Engineer: The target is a putative transcriptional regulator from Staphylococcaceae: MAEDRRVRKSKTAIKQAFIQLLSEKNIEHITIQQISDLADVNRGTFYLNFEDKYVLLEEMENEKIVEIKSYLDISQLDLSNKTVEEFMQEFSNLVIKKVLEHINENLAFYQVILGMGRKSMIEEQIFGMINKNITYLIGDNETVFGIPIDYYLSYVSGSMFSMITYWVNDSDRVSVDDLVQYVLKIATTGPLSILKQLVDERGN

The starting design is a 74-residue minibinder: SESERELYRLQARAMLYAMLYAGGQEVKVSDVEKLIREIEELIERNPDDPDIRSRANDVKGFAEKLLKKVKERQ

A model of the two together, with the target as the first chain:
């Protein structure tokens, strides 16, 4: 094994304690002593593993980034012998759903990270991967229908991330499968076109 | 390579049109036909590259299935 079993157990205990404390209060108000006490280790053991609580946070974010990085790369989707319907199902199940399942399995961590009021490392990486996928679709164009590419990417990435942030903090959050369908509907149809469909159904 | 970058762009365009079609947006028959012609031109420019030709034919097959769907919706 690359690490001592005792070291792995200490790191796991420290990370679990830190997530719990982060769910209760701002990182600025969390002390190493509080983390160590809750993890049932001494302060010396904490410092053997992490320089400070911000390095601990960064390491936890990097672990999550490693877990989801491949899910977000649509260039890995294979069009061989696929119908349009099969492609769309693969895209939803292997890209969108995998990301949302991961977030749902780590809900407490993401509630904290997405609620901190500033961009975290993981938010920056998720935005970067969304932008990569959009750039894959549109190529090297500097504009999209006359819209400078950075404005377009900012809107698309920001709107998707905002919906995910709302979802993780919703006490009555919809299922992963439902959220996948909401993301797909908005992304493929457009917000105003969806509103038009509602208005048209009411006979207005 | 230049051909690989072109294949990447053609594949991405096929995916985009499929997503728009699935979302109920208009996808013009002429746009999908142009995509297919560009894929065919890429194949013709690469007679000695079996990897490019195989991958481009896969994208072409997908685009042809999409074209059929777009025509049926009209």

How does it sit?

Analyst: Binder helix 1 lies across target Leu79, Phe87, Met88 and Tyr136, the following loop reaches target Thr189, and helix 3 covers the target's Val84 region. These structures and binding effects, however believable, are computed and not measured.

Engineer: The first step changes binder glutamine 11 to histidine, methionine 15 to glutamate and alanine 22 to glycine. What happens?

Analyst: Gln11 touches target Leu79, Met15 target Leu77, Leu79 and Phe87, and Ala22 target Met88. The variant ranks worse and is dropped. It has no reliable pose; a carboxylate among hydrophobic residues may contribute.

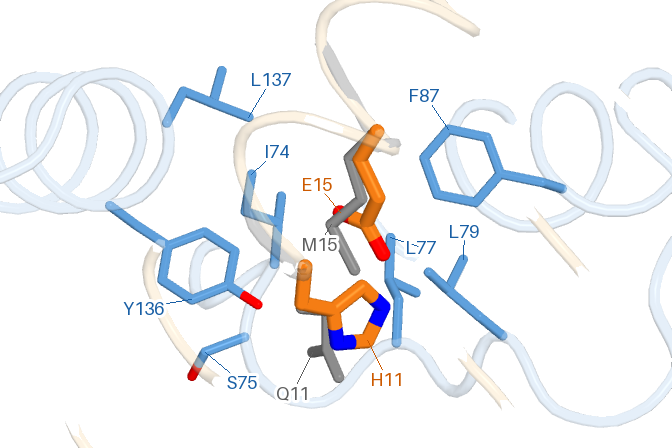
Methionine 15 to glutamate and glutamine 11 to histidine, overlaid on the earlier pose near target Leu79 and Phe87, with old side chains gray, new ones orange and target residues blue. Dashes in these pictures mark polar contacts in a single prediction; the discussion ignores those that don't recur across predictions.

Engineer: Glutamine 25 to glutamate, with valine 27 to isoleucine?

Analyst: Gln25 hydrogen-bonds to target Thr189's backbone; Val27 has no lasting contact. Predicted binding is essentially unchanged, so the start remains the working design. Glu25 only grazes target Thr188 and Thr189, and Ile27 stays unengaged, suggesting that bond matters little here.

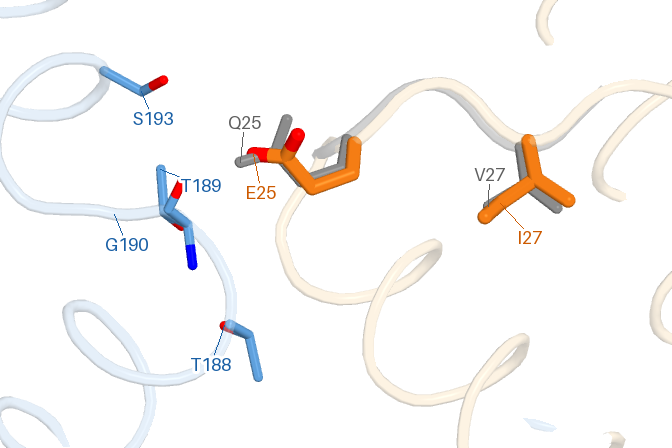
Glutamine 25 to glutamate and valine 27 to isoleucine, with target Thr188 and Thr189.

Engineer: Methionine 15 to aspartate and alanine 18 to methionine?

Analyst: Both original residues rest against target Phe87. The pair is expected to hurt and is discarded. No dependable placement emerges; buried charge or crowding could be responsible.

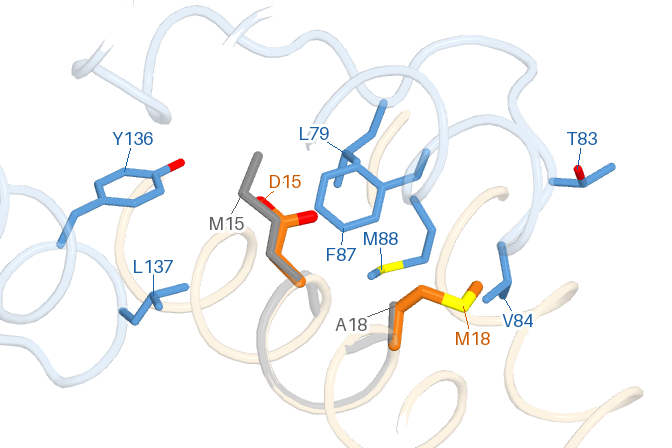
Methionine 15 to aspartate and alanine 18 to methionine, overlaid on the earlier pose near target Phe87.

Engineer: Alanine 12 to glycine and lysine 65 to aspartate?

Analyst: Ala12 touches target Leu137, while Lys65 skims target Asn81, Lys82 and Thr83. Predicted binding is far stronger, and this becomes the working design. Gly12 makes little contact. Asp65 meets target Thr83 and hydrogen-bonds to the backbone of Val84, despite nearby Glu85. It may cap that target helix, though neither substitution is tested alone.

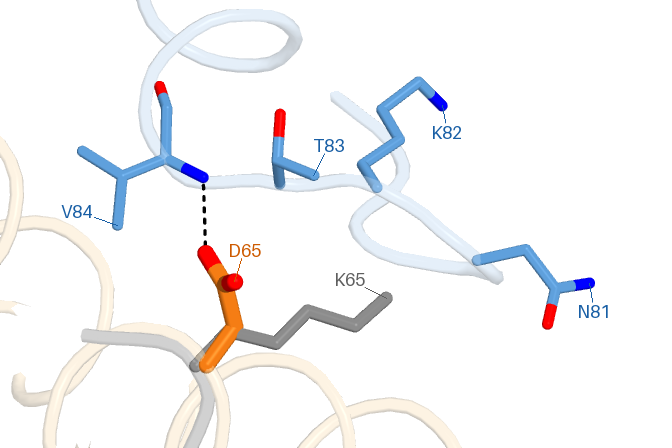
Lysine 65 to aspartate, beside target Thr83 and Val84.

Engineer: What about tyrosine 8 to threonine and phenylalanine 62 to tyrosine?

Analyst: Tyr8 leans on target Tyr136; Phe62 nestles among target Leu79, Lys82, Thr83, Val84 and Phe87. The result is far inferior by the score and is set aside. Its pose is uncertain, but the added hydroxyl may fit that largely nonpolar pocket poorly.

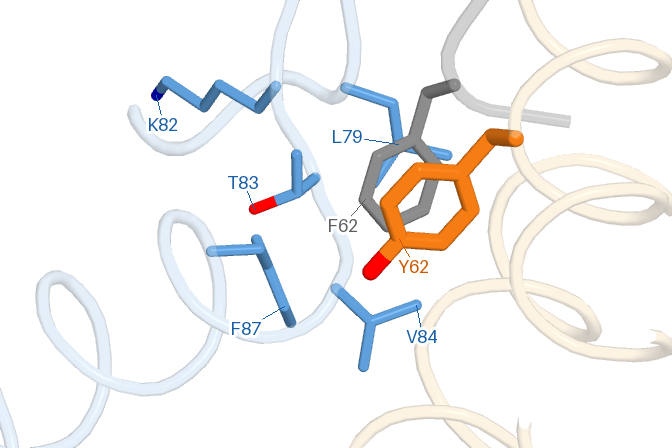
Phenylalanine 62 to tyrosine, among target Leu79, Val84 and Phe87.

Engineer: Glycine 12 to threonine and phenylalanine 62 to isoleucine?

Analyst: Gly12 brushes target Tyr136 and Leu137, and Phe62 fills its pocket. This is predicted to destabilize the complex greatly, so neither is kept. With no trustworthy pose, I can only suspect that branched side chains crowd position 12 or replace the ring poorly.

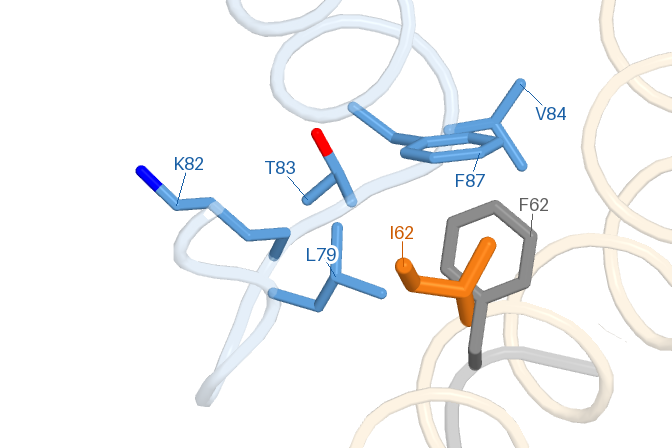
Phenylalanine 62 to isoleucine, near target Val84 and Phe87.

Engineer: Methionine 15 to serine, tyrosine 21 to glycine and lysine 69 to valine?

Analyst: Met15 now also reaches target Tyr136. Tyr21 and Lys69 touch target Val84, and Lys69 forms a salt bridge with target Glu85. The trio ranks far worse and is dropped. It finds no convincing placement, plausibly because packing and charge pairing disappear together.

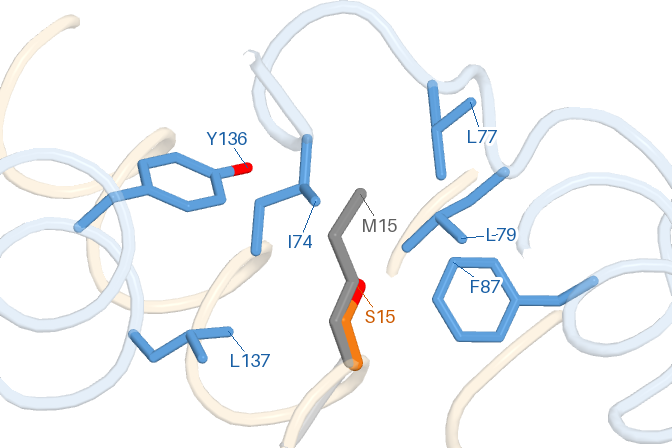
Methionine 15 to serine, overlaid on the earlier pose near target Leu79 and Tyr136.

Engineer: Tyrosine 8 to arginine, with phenylalanine 62 to tyrosine?

Analyst: The original rings contact target Tyr136 and the Phe87 pocket, respectively. Predicted binding is far weaker, and the working design stands. The pose is unresolved. Both Tyr62 variants fare badly, but both also lose Tyr8, so the cause remains open.

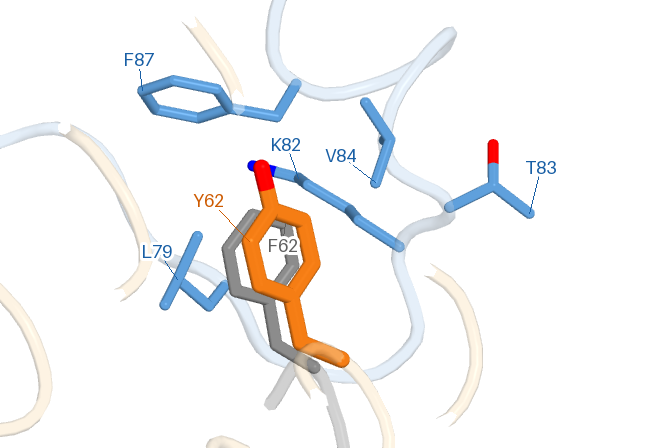
Phenylalanine 62 to tyrosine, with target Lys82, Thr83 and Phe87.

Engineer: Tyrosine 8 to histidine, methionine 15 to lysine and aspartate 58 to glycine?

Analyst: Tyr8 and Met15 share target Tyr136, and Asp58 hydrogen-bonds to target Ser80. This step ranks better, and all three carry forward. His8 keeps its partner, while Gly58 hardly touches the target. Lys15 retains methionine's packing and hydrogen-bonds to target Tyr136 and the backbones of Ile74, Ser75 and Leu77, which may accommodate its charge. Binder Gln11 loses contacts with target Leu79 and Tyr136.

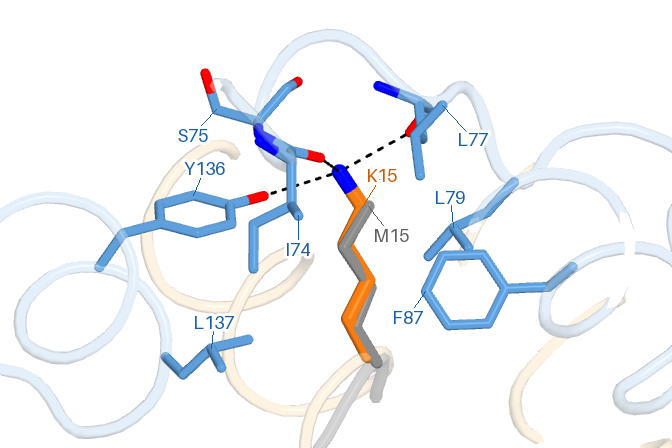
Methionine 15 to lysine, beside target Ile74, Ser75 and Leu77.

Engineer: And histidine 8 to tyrosine, with lysine 15 to methionine?

Analyst: His8 touches target Tyr136, and Lys15 holds those backbone bonds. The reversal is predicted to stabilize the complex and becomes the working design. Tyr8 contacts target Ser75 and Tyr136, with a backbone hydrogen bond to the latter. Met15 adds packing against target Ile74, probably suiting this nonpolar patch. Only Gly58 now distinguishes this design from the fourth step's, so that substitution is expected to help, perhaps by removing repulsion from target Asp78.

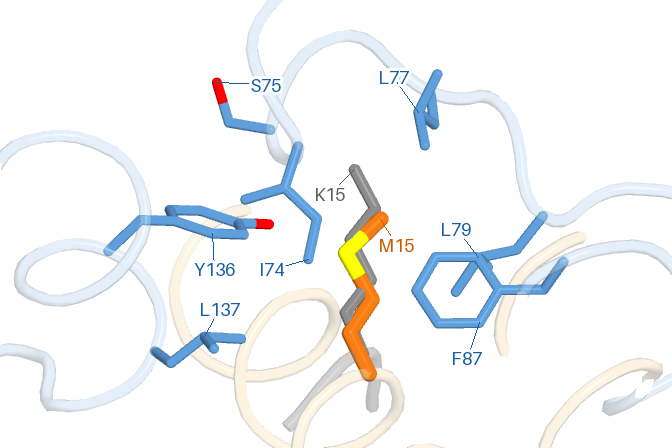
Lysine 15 to methionine, among target Ile74, Leu79 and Phe87.

Engineer: Arginine 5 to glutamate and methionine 15 to glutamine?

Analyst: Arg5 forms a salt bridge with target Asp140, and Met15 occupies its patch. Predicted binding is weaker, so neither stays. Glu5 loses the bridge. Gln15 hydrogen-bonds to target Tyr136 and the Ile74 backbone but packs less widely, and those bonds apparently fail to cover the losses.

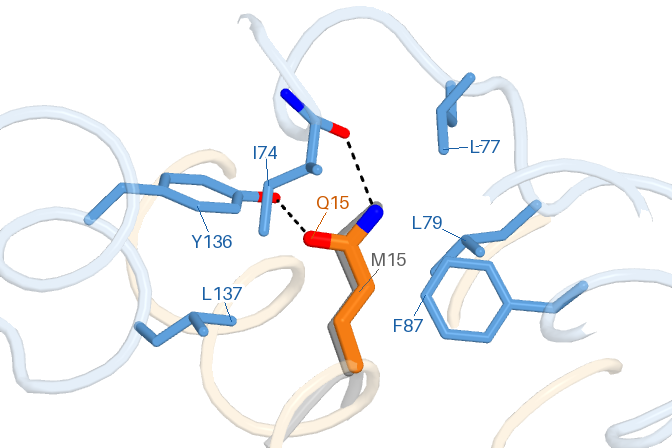
Methionine 15 to glutamine, near target Ile74 and Tyr136.

Engineer: Arginine 5 to lysine and glycine 23 to lysine?

Analyst: Arg5 pairs with target Asp140; Gly23 lightly meets target Thr188 and Thr189. The variant is far inferior by the score and is discarded. Lys5 loses the bridge despite keeping its charge. Lys23 presses against target Thr188, possibly shifting helix 1, since binder Tyr8 and Gly12 lose backbone bonds to target Tyr136.

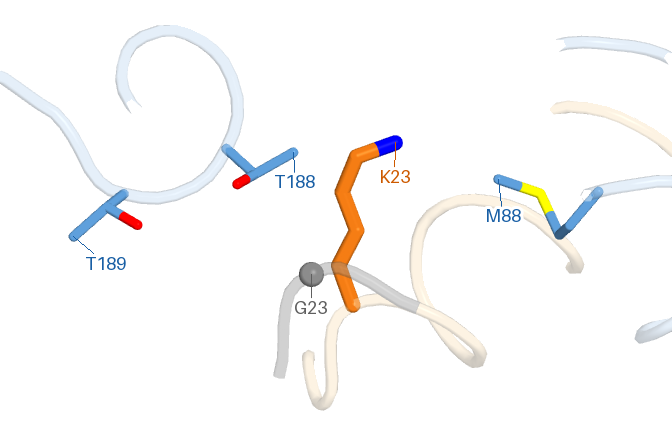
Glycine 23 to lysine, beside target Met88, Thr188 and Thr189.

Engineer: Alanine 22 to phenylalanine and phenylalanine 62 to lysine?

Analyst: Ala22 sits against target Met88, and Phe62 in the target's Phe87 pocket. These are expected to hurt greatly and are dropped. No clear pose results; excess bulk at 22 and buried charge at 62 are both plausible causes.

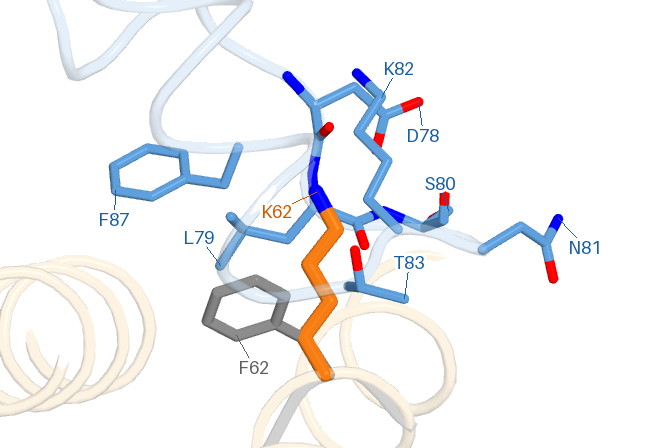
Phenylalanine 62 to lysine, overlaid on the earlier pose near target Leu79 and Phe87.

Engineer: Glutamine 11 to asparagine and methionine 15 to glutamate?

Analyst: Both originals touch target Leu79, and Gln11 hydrogen-bonds to target Ser75 and Tyr136. The pair ranks far worse and is not kept. Asn11 loses the bond to target Ser75. Glu15 bonds to target Tyr136 but gives up Ile74 and Leu77. Unlike lysine, it cannot donate hydrogen bonds to backbone carbonyls, which may leave its charge poorly satisfied.

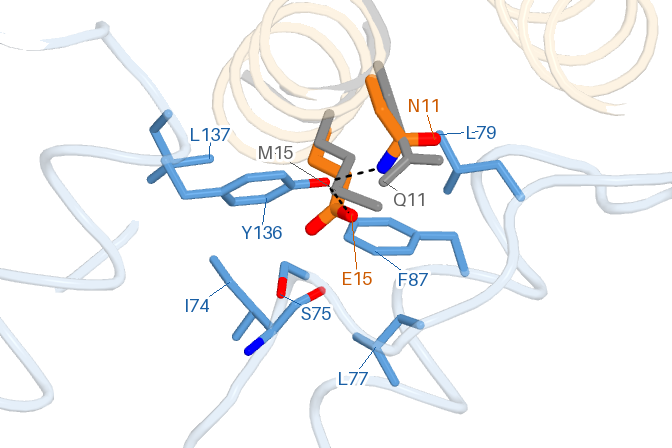
Methionine 15 to glutamate and glutamine 11 to asparagine, with target Ser75, Leu79 and Tyr136.

Engineer: Alanine 22 to valine and glutamine 25 to aspartate?

Analyst: Ala22 meets target Met88, and Gln25 bonds to target Thr189. Predicted binding is far weaker, leaving the working design unchanged. Val22 keeps its partner, while Asp25 disengages. Losing that bond seemed harmless earlier, so valine's bulk is suspect, but the contacts don't explain so large a drop.

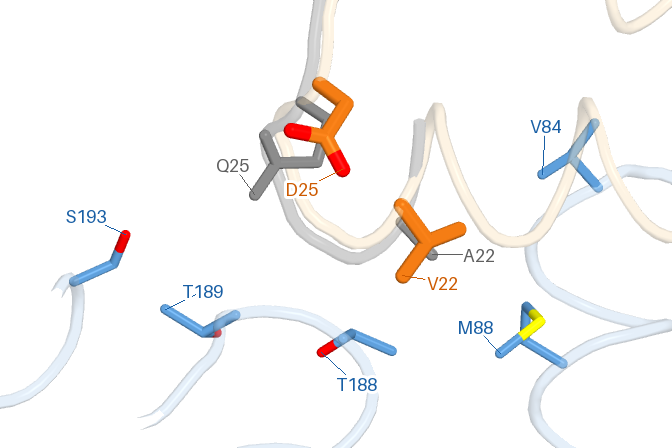
Alanine 22 to valine and glutamine 25 to aspartate, near target Met88 and Thr189.

Engineer: Which design is best overall?

Analyst: The tenth step's, which ranks far better than the start. It carries alanine 12 to glycine, aspartate 58 to glycine and lysine 65 to aspartate: SESERELYRLQGRAMLYAMLYAGGQEVKVSDVEKLIREIEELIERNPDDPDIRSRANGVKGFAEDLLKKVKERQ

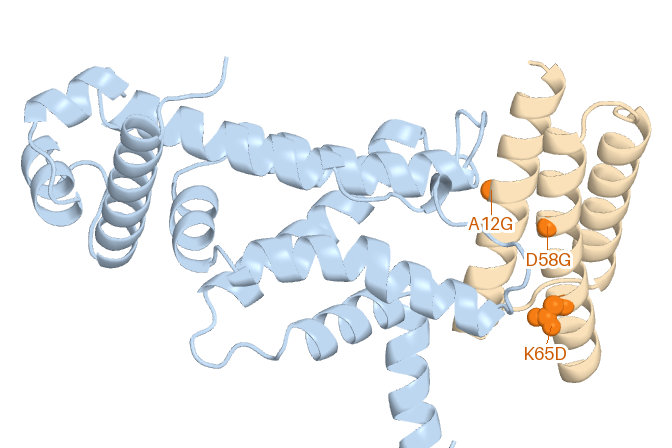
The final complex, with the target pale blue, the binder pale orange and side chains differing from the start as orange spheres.

Engineer: What does this target want from a binder?

Analyst: The predictions favor a hydrophobic center, with binder Met15 and Phe62 against target Leu79 and Phe87, flanked by an aromatic Tyr8 on target Tyr136. Around it, they favor Arg5 and Lys69 pairing with target Asp140 and Glu85, Asp65 by target Thr83, and small residues at binder positions 12, 22, 23 and 58. Lysine appears tolerable at 15. They disfavor acidic or short polar residues there, replacing Phe62, and bulk at 22 or 23, though most of that evidence comes from combined substitutions.